Interface mutations in a nanobody designed against a Pseudomonas monooxygenase family protein

The target was an antibiotic biosynthesis monooxygenase family protein from Pseudomonas, possibly a single domain of it. The site comprised a mostly helical surface, the loop after it and an adjoining strand. All structures and binding effects were evaluated computationally, and none was measured.

Target sequence: MIIEVADIEVAAERQEEFAKAIVRGVETVISKADGYQGYQVLHGIESPGRFLLQIKWKTLENHTVDFRQSEAFSEWRSIVGPFFLRPPIVEHFSVIS

Starting nanobody sequence: DVQLVESGGGLVQPGGSLRLSCAASGDFSSIDIMGWYRQAPGKQRELVATINSRGTTYYADSVKGRFTISRDNAKNTVYLQMNSLRPEDTAVYYCNADVLDYRGRFVDYWGQGTLVTVSS

The two are predicted to dock like this:
């Protein structure tokens, strides 16, 4: 099991709109992907326009190959992509504890 | 960093054709997925087409059969051939690339956009 972390910046005045869009995008699109095991969205306290999307995947390839090469990935991007102020950075982590 | 530069927009009559291109340059390991989005006045940006490094494509229903996406991996360039253009295709077209950096991270870049106007 691994955790995808996407570091996203949006305009602060759009933070409520984005929070609704990202939750809808995960629950309607990403949650149906093979190997999806849950998510959490963190909203920055010091930086109100900053969000961290954390998605649990059974395997790395469930995200980096299976989901990213699917039509669902393009659907996901259409929901959240319009909000990005700058390129999000996506990394993967294993869980230690 | 990475820059995406679109070109090929312009004014065209209904039923006409345009070819958009977008070249990626900068510091990256590879580009995984490239694509085109568009934004019409007063509307949200919407997906038009994507193509991955293996040539697998995706098209929005509104453009299927009329638009063709292609890519030249050696030039890091994506193209959008737009045929049978309609007034509803009028929008700013944005290039997008999901870039793999040297640390193995995916970073999502956008171009500044090129205007396509379909009007008689």
């Amino acid at each position: 099991m691994i955790i995808e972390v996407a570091d996203i910046e949006v305009a602060a005045e759009r933070q409520e709109e984005f929070a609704k869009a990202i939750v809808r995008g995960v629950e309607t699109v990403i949650s149906k992907a093979d190997g999806y095991q849950g998510y959490q969205v963190l909203h920055g306290i010091e930086s109100p326009g900053r969000f961290l999307l954390q998605i649990k995947w059974k395997t790395l390839e469930n995200h980096t190959v299976d989901f990213r090469q699917s039509e669902a990935f393009s659907e996901w991007r259409s929901i959240v992509g319009p909000f990005f102020l700058r390129p999000p950075i996506v990394e993967h982590f294993s869980v230690i504890s | 960093d990475v820059q995406l530069v679109e070109s090929g927009g312009g004014l065209v009559q209904p039923g006409g054709s345009l070819r958009l291109s977008c070249a990626a340059s900068g510091d990256f390991s590879s580009i995984d997925i490239m694509g085109w989005y568009r934004q019409a006045p007063g509307k949200q940006r919407e997906l038009v087409a994507t193509i991955n490094s293996r040539g697998t494509t995706y098209y929005a229903d509104s453009v299927k059969g009329r638009f063709t996406i292609s890519r030249d991996n050696a030039k890091n360039t994506v193209y959008l051939q737009m045929n049978s253009l309609r007034p509803e295709d009028t929008a700013v077209y944005y290039c997008n690339a999901d870039v793999l950096d040297y640390r193995g991270r995916f970073v999502d870049y956008w171009g500044q956009g090129t205007l396509v106007t379909v009007s008689s």

Residues were numbered sequentially along each chain, without an antibody numbering scheme. All mutations were in the binder, which initially had no reliably modeled position on the target.

Round 1 put histidine in place of Arg105, isoleucine in place of Asp108 and glycine in place of Tyr109, all in CDR3. Predicted affinity was reduced. The loop lost charged and aromatic side chains, but neither design docked convincingly, so contacts could not explain the decline.

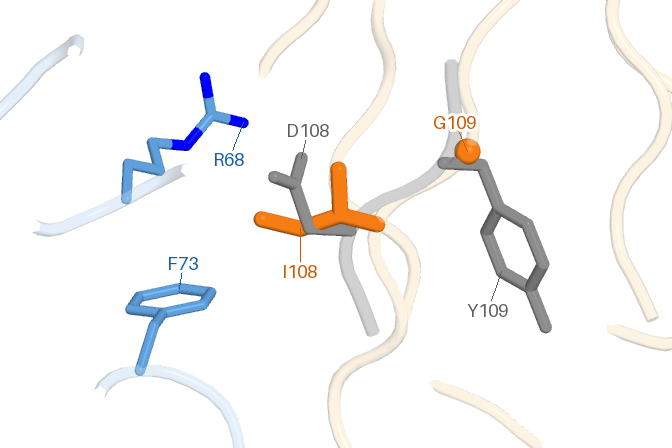
Isoleucine for Asp108 and glycine for Tyr109 near target Arg68 and Phe73, with the old binder laid onto the new pose (old side chains gray, new orange, target blue). Here and below, any dashes link polar atoms that lie close in one sampled model; only those that persist from model to model count as bonds in the text.

In round 2, with threonine in place of Asn96 and phenylalanine in place of both Asp98 and Tyr109, the predicted association was weaker than for the starting design. Making CDR3 more hydrophobic in this way produced no defined interface.

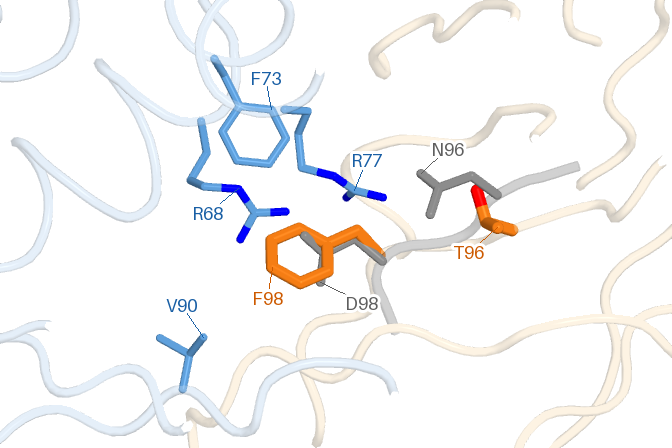
Phenylalanine for Asp98 and threonine for Asn96, with target Arg68, Phe73 and Arg77.

For round 3, calculations indicated that glutamine in place of Asp98 and threonine in place of Phe106 disfavored complex formation. CDR3 gave up a negative charge and an aromatic ring, and its placement remained uncertain.

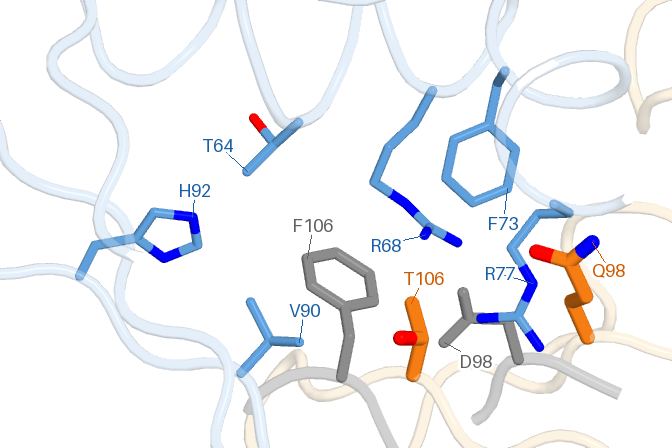
Threonine for Phe106 and glutamine for Asp98, with target Thr64, Arg68, Arg77 and His92.

Given glutamate in place of Asp98 and methionine in place of Tyr109, the round 4 binder was expected to bind less strongly. Glutamate preserved the charge on a longer side chain, but again there was no dependable complex to interpret. The starting sequence remained the best design so far.

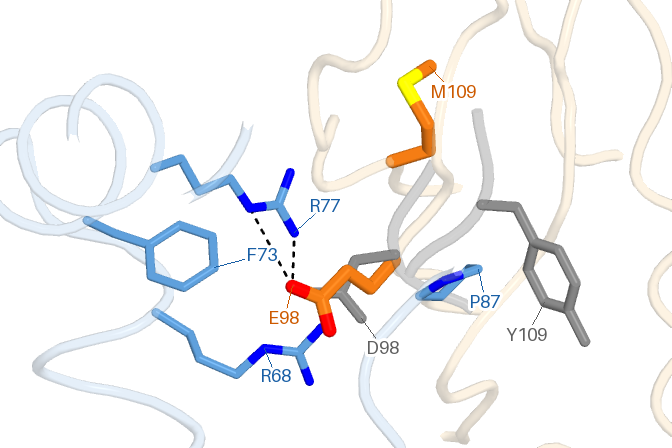
Glutamate for Asp98 and methionine for Tyr109, with target Arg68, Arg77 and Pro87.

Round 5 combined glycine in place of Ser30, threonine in place of Asn52 and asparagine in place of Asp108. The predicted effect on affinity was highly beneficial, and a defined complex emerged. In CDR2, Thr52 lay against target Gln69 and hydrogen-bonded to it. In CDR3, Asn108 rested on target Phe84 and Pro88, forming a backbone-to-backbone hydrogen bond with the latter. A neutral amide plausibly suited this nonpolar loop better than a carboxylate. Gly30, in CDR1, made no lasting contact. The contributions could not be separated, and all three mutations were carried forward.

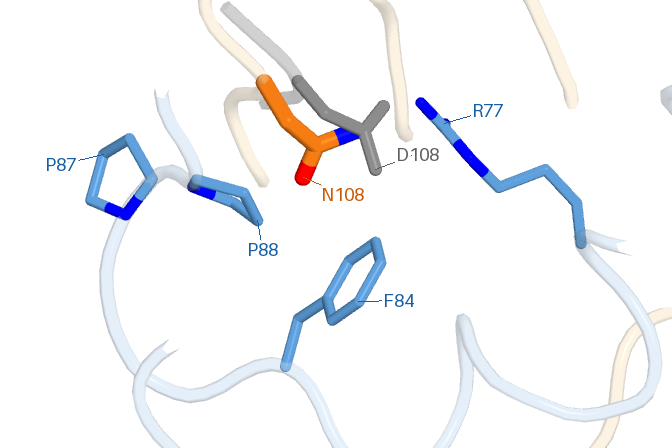
Asparagine for Asp108, with target Arg77, Phe84, Pro87 and Pro88.

When valine in place of both Arg105 and Asn108 was modeled in round 6, the complex was greatly destabilized and lost its defined arrangement. Arg105 had lain along target Ile89 and Glu91, forming a salt bridge with the glutamate. Valine could supply neither that reach nor that charge, and its branching may also have disturbed the backbone pairing at position 108.

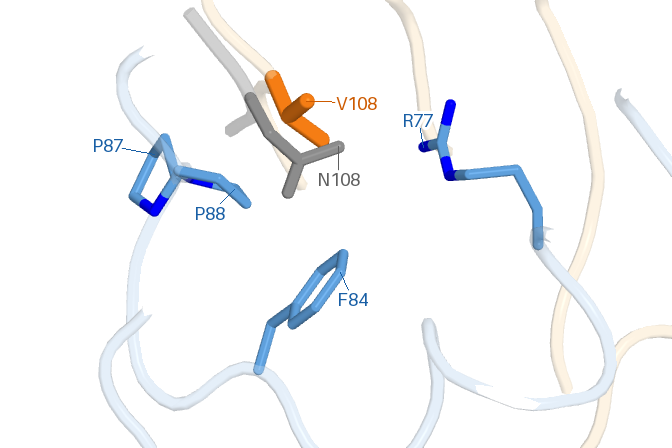
Valine for Asn108, with target Phe84, Pro87 and Pro88.

Round 7 introduced asparagine in place of both Asp32 and Ser53, and tryptophan in place of Arg105. Predicted affinity was sharply reduced, with no reliable docking. Asp32, in CDR1, had formed a salt bridge with target Arg68, and both it and Ser53 had hydrogen-bonded to target Gln69. Neutralizing positions 32 and 105 removed charge pairs at separate parts of the site, a likely cause.

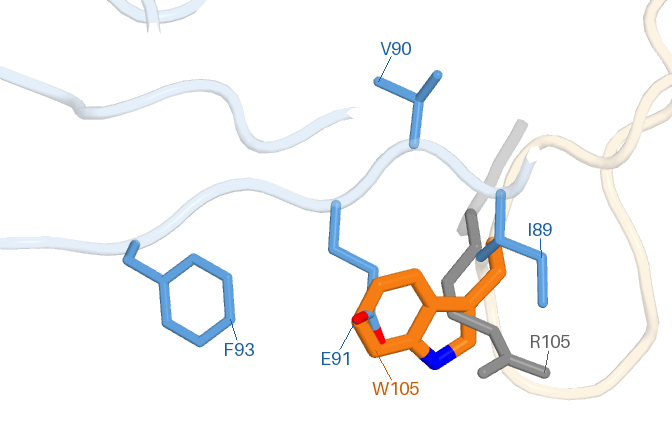
Tryptophan for Arg105, laid onto the earlier design's pose, with target Ile89, Glu91 and Phe93.

In round 8, with isoleucine in place of Thr57, tryptophan in place of Tyr58 and isoleucine in place of Leu100, the predicted association was stronger than for the best design so far. Tyr58, in CDR2, had contacted target Glu71, Ser74 and Glu75. Trp58 covered Ser74 and Ser78 and hydrogen-bonded to Glu75, suggesting that a broad ring with a donor suited the small serines and neighboring acid. Position 57 still only grazed target Glu71, and position 100 had no persistent contact. Binder Leu47 and Thr50 settled against target Ser74, while binder Tyr37 left target Gly81 and Pro82. All three mutations were retained.

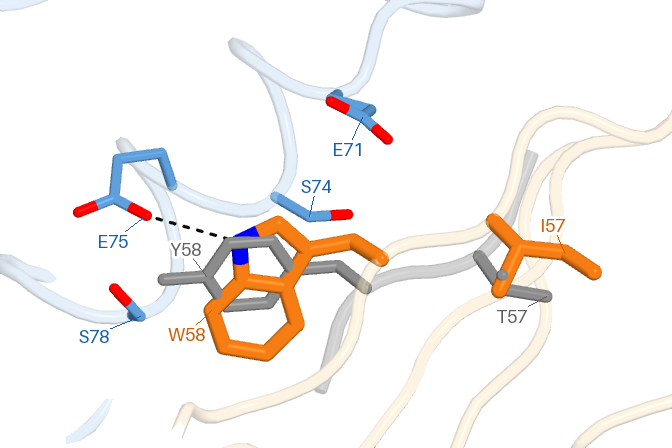
Tryptophan for Tyr58 and isoleucine for Thr57, with target Glu71, Ser74, Glu75 and Ser78.

For round 9, calculations indicated that tyrosine in place of Arg105 and arginine in place of Asn108 strongly disfavored complex formation. No credible binding mode remained. Tyrosine could not replace the salt bridge to target Glu91, and position 108, which had been resting on target Pro87, now carried a positive charge that target Arg77 may have repelled.

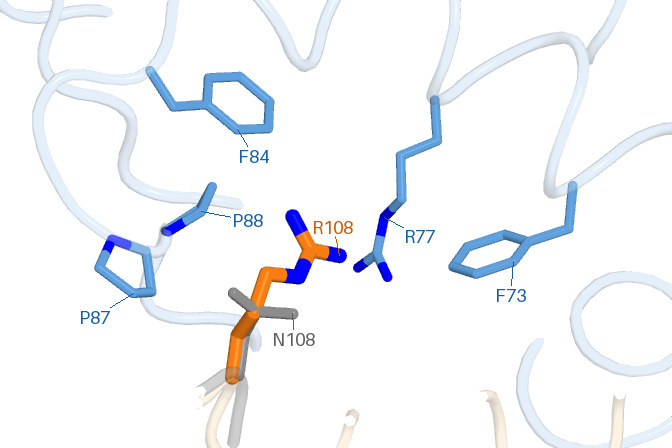
Arginine for Asn108, laid onto the earlier design's pose, with target Arg77, Phe84 and Pro87.

Given isoleucine in place of Phe106 and arginine in place of Asn108, the round 10 binder was expected to bind much less strongly. Phe106 had spanned target Thr64 and Arg68, whereas the smaller isoleucine reached only Arg68. Arg108 kept the contact with target Pro87 but found no acidic partner. The binder shifted, and its Thr56 no longer packed against target Gln69.

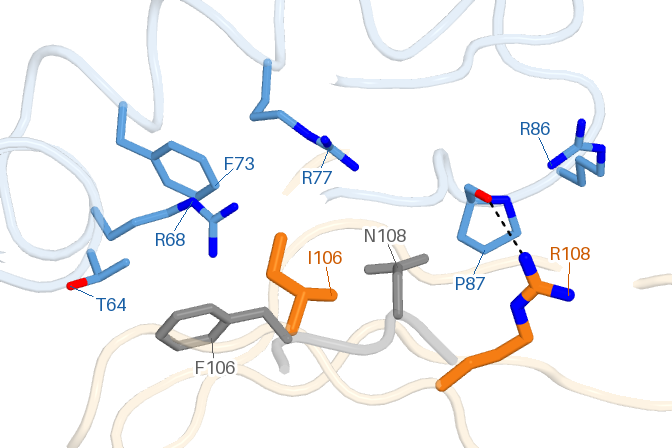
Arginine for Asn108 and isoleucine for Phe106, with target Thr64, Arg68, Arg77 and Pro87.

Round 11 combined histidine in place of Ile33, tyrosine in place of Thr56 and tryptophan in place of Asn108. The predicted effect on affinity was severely detrimental. His33 kept isoleucine's contact with target Phe73 and added a hydrogen bond to the target's Arg68 backbone, while Trp108 spread over target Arg77, Gly81, Phe84, Pro87 and Pro88. However, Thr56 had fitted against target Gln69, Ser70 and Glu71, hydrogen-bonding to the Gln69 backbone, and tyrosine preserved none of this. Binder Trp58 also lost its bond to target Glu75. The CDR2 losses apparently outweighed the gains elsewhere.

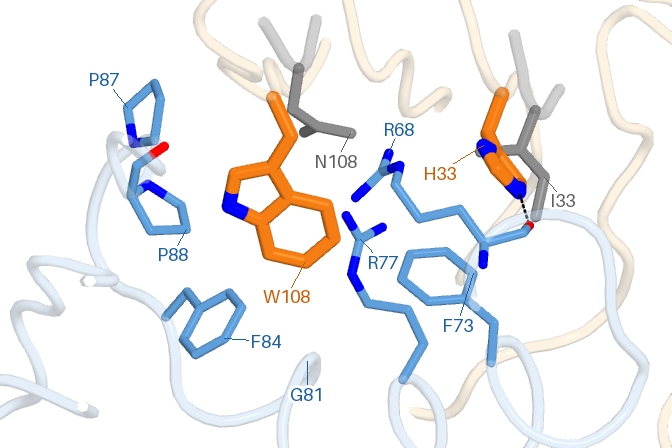
Tryptophan for Asn108 and histidine for Ile33, with target Arg68, Phe73, Arg77 and Phe84.

When glutamate in place of Asp98 and serine in place of Arg105 were modeled in round 12, the complex was markedly destabilized and no longer well defined. Asp98 had formed salt bridges with target Arg68 and Arg77. Glutamate may have been too long for that arrangement, although losing the bridge from Arg105 to target Glu91 could equally have been responsible.

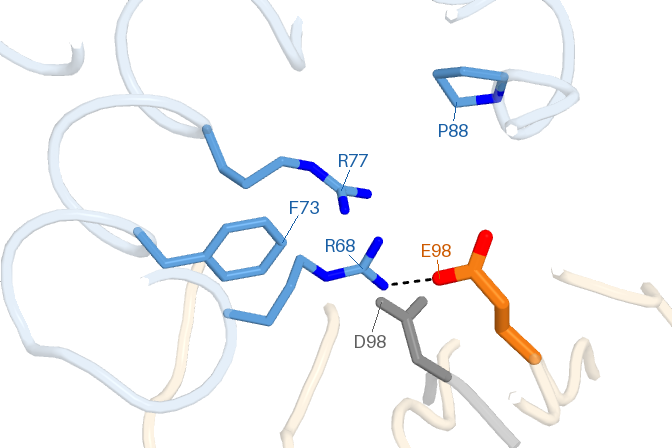
Glutamate for Asp98, with target Arg68, Phe73 and Arg77.

Round 13 introduced histidine in place of Thr56, leucine in place of Ile57 and phenylalanine in place of Asn108. Predicted affinity was greatly reduced. Phe108 met target Arg77, Phe84 and Pro88, and position 57 stayed peripheral. His56 only brushed target Gln69, and binder Thr52 lost its hydrogen bond to that residue. As in round 11, rings at positions 56 and 108 coincided with a loosened CDR2.

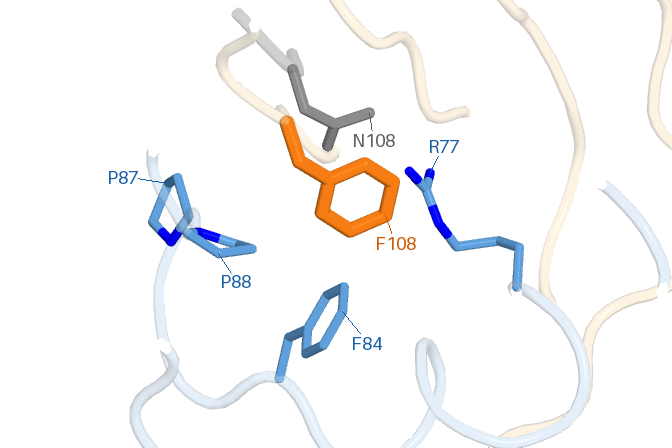
Phenylalanine for Asn108, with target Arg77, Phe84, Pro87 and Pro88.

In round 14, with threonine in place of Arg54, leucine in place of Trp58 and alanine in place of Asn108, the predicted association was weaker than for the best design so far. Position 54 still touched target Gln69 but lost its backbone hydrogen bond. Leu58 contacted target Ser74 and Glu75, yet lacked the indole's donor and its reach to Ser78. Ala108 paired its backbone with that of target Pro88, showing that this bond did not require an amide side chain.

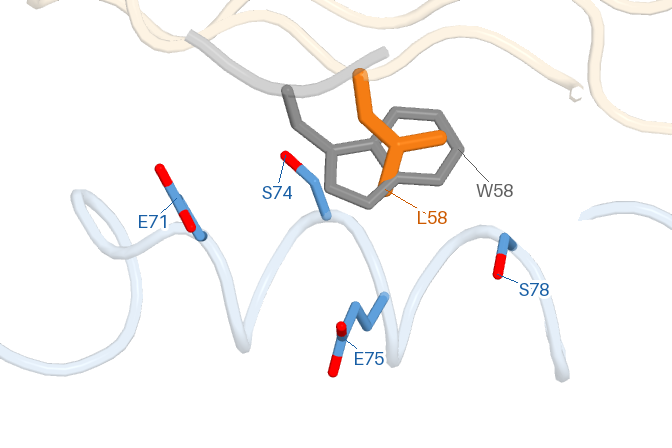
Leucine for Trp58, with target Ser74, Glu75 and Ser78.

For round 15, calculations indicated that asparagine in place of both Thr52 and Asp98 strongly disfavored complex formation. The binder could not be placed reliably. Position 52 gave up the threonine that had engaged target Gln69. Asn98 kept roughly aspartate's shape without its charge, probably a poor exchange between target Arg68 and Arg77.

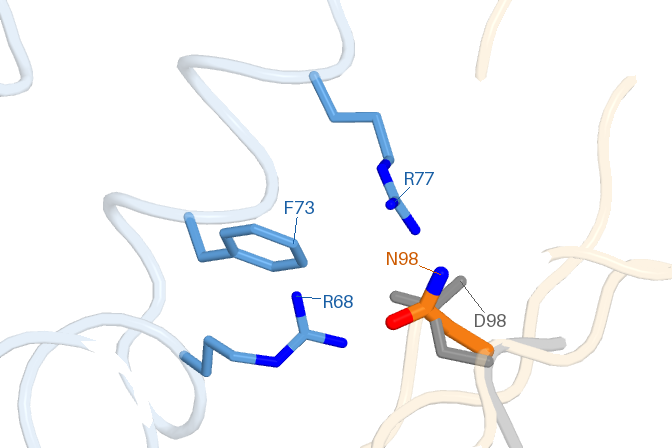
Asparagine for Asp98, laid onto the earlier design's pose, with target Arg68 and Arg77.

Given threonine in place of Ser53 and tyrosine in place of Phe106, the round 16 binder was expected to bind more strongly. Tyr106 kept the contacts with target Thr64 and Arg68, added Val90 and His92, and formed a backbone-to-backbone hydrogen bond with Val90, pairing CDR3 with the target strand. Binder framework residues Tyr37 and Arg45 closed onto target Pro82. Thr53 lost serine's hydrogen bond to target Gln69, which made tyrosine the likelier contributor, though it was not tested alone. Both mutations were carried forward.

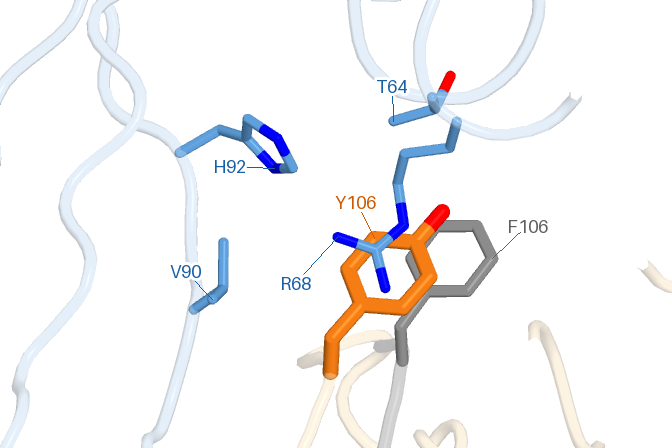
Tyrosine for Phe106, with target Thr64, Arg68, Val90 and His92.

Round 17 combined tyrosine in place of Trp58 with phenylalanine in place of Tyr106. The predicted effect on affinity was highly detrimental. Phe106 retained all of tyrosine's contacts, so the strand pairing did not require the hydroxyl. Tyr58 lost the hydrogen bond to target Glu75 and the contact with Ser78, and binder Leu47 and Thr50 lost packing on the same helix. This pointed toward position 58, although the contacts only partly explained so large a decline.

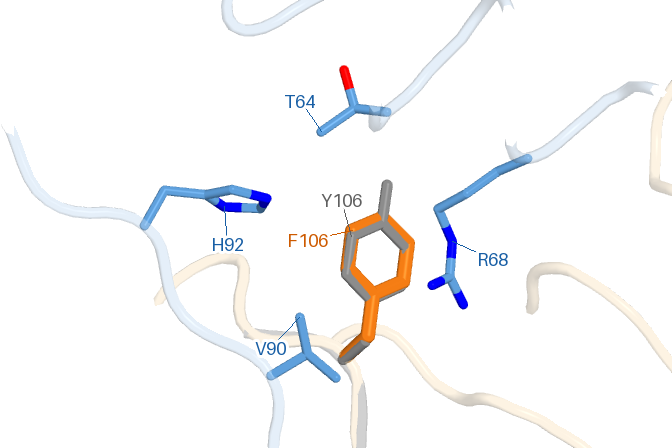
Phenylalanine for Tyr106, with target Thr64, Arg68, Val90 and His92.

When arginine in place of Thr56, phenylalanine in place of Tyr106 and aspartate in place of Asn108 were modeled in round 18, the complex was greatly destabilized. Arg56 only skimmed target Gln69 and Glu71. Phe106 withdrew from target Val90 and His92, and Asp108 formed a salt bridge with target Arg77 but lost the backbone bond to Pro88. The added charge pairing apparently could not compensate for the lost main-chain hydrogen bonds.

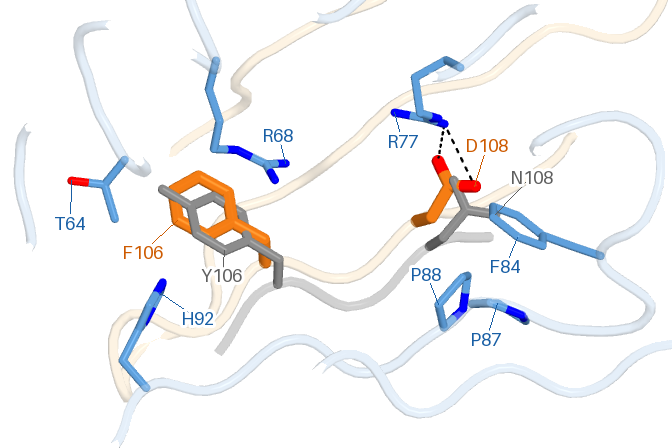
Phenylalanine for Tyr106 and aspartate for Asn108, with target Arg77, Phe84, Pro88 and His92.

The best design overall came from round 16 and carried Gly30, Thr52, Thr53, Ile57, Trp58, Ile100, Tyr106 and Asn108. Its interface was modeled with confidence, and its predicted binding was far better than that of the starting nanobody.

Final nanobody sequence: DVQLVESGGGLVQPGGSLRLSCAASGDFSGIDIMGWYRQAPGKQRELVATITTRGTIWYADSVKGRFTISRDNAKNTVYLQMNSLRPEDTAVYYCNADVIDYRGRYVNYWGQGTLVTVSS

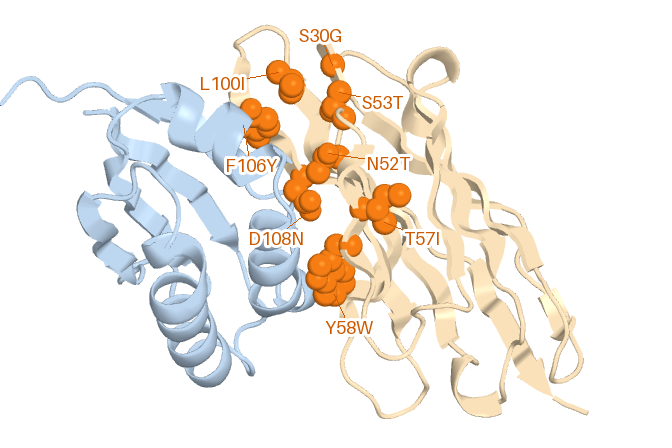
The final complex, with the target pale blue, the binder pale orange and side chains that differ from the start as orange spheres.

The predictions favored a binder that gripped the target's helical surface and strand together. On the helical side, they favored aspartates at 32 and 98 facing target Arg68 and, for Asp98, Arg77; small polar threonines at 52 and 56 around target Gln69; and tryptophan at 58 over target Ser74, Glu75 and Ser78. Along the strand and loop, they favored arginine at 105 beside target Glu91, tyrosine at 106 and neutral asparagine at 108, with backbone bonds to target Val90 and Pro88. Framework Tyr37, Arg45 and Trp110 covered the target's nonpolar Pro82 and Phe84. They disfavored replacing Asp98 or Arg105, bulky residues at 56, and large or charged residues at 108, even where these added contacts. Because mutations were always made in groups, each preference remained an inference.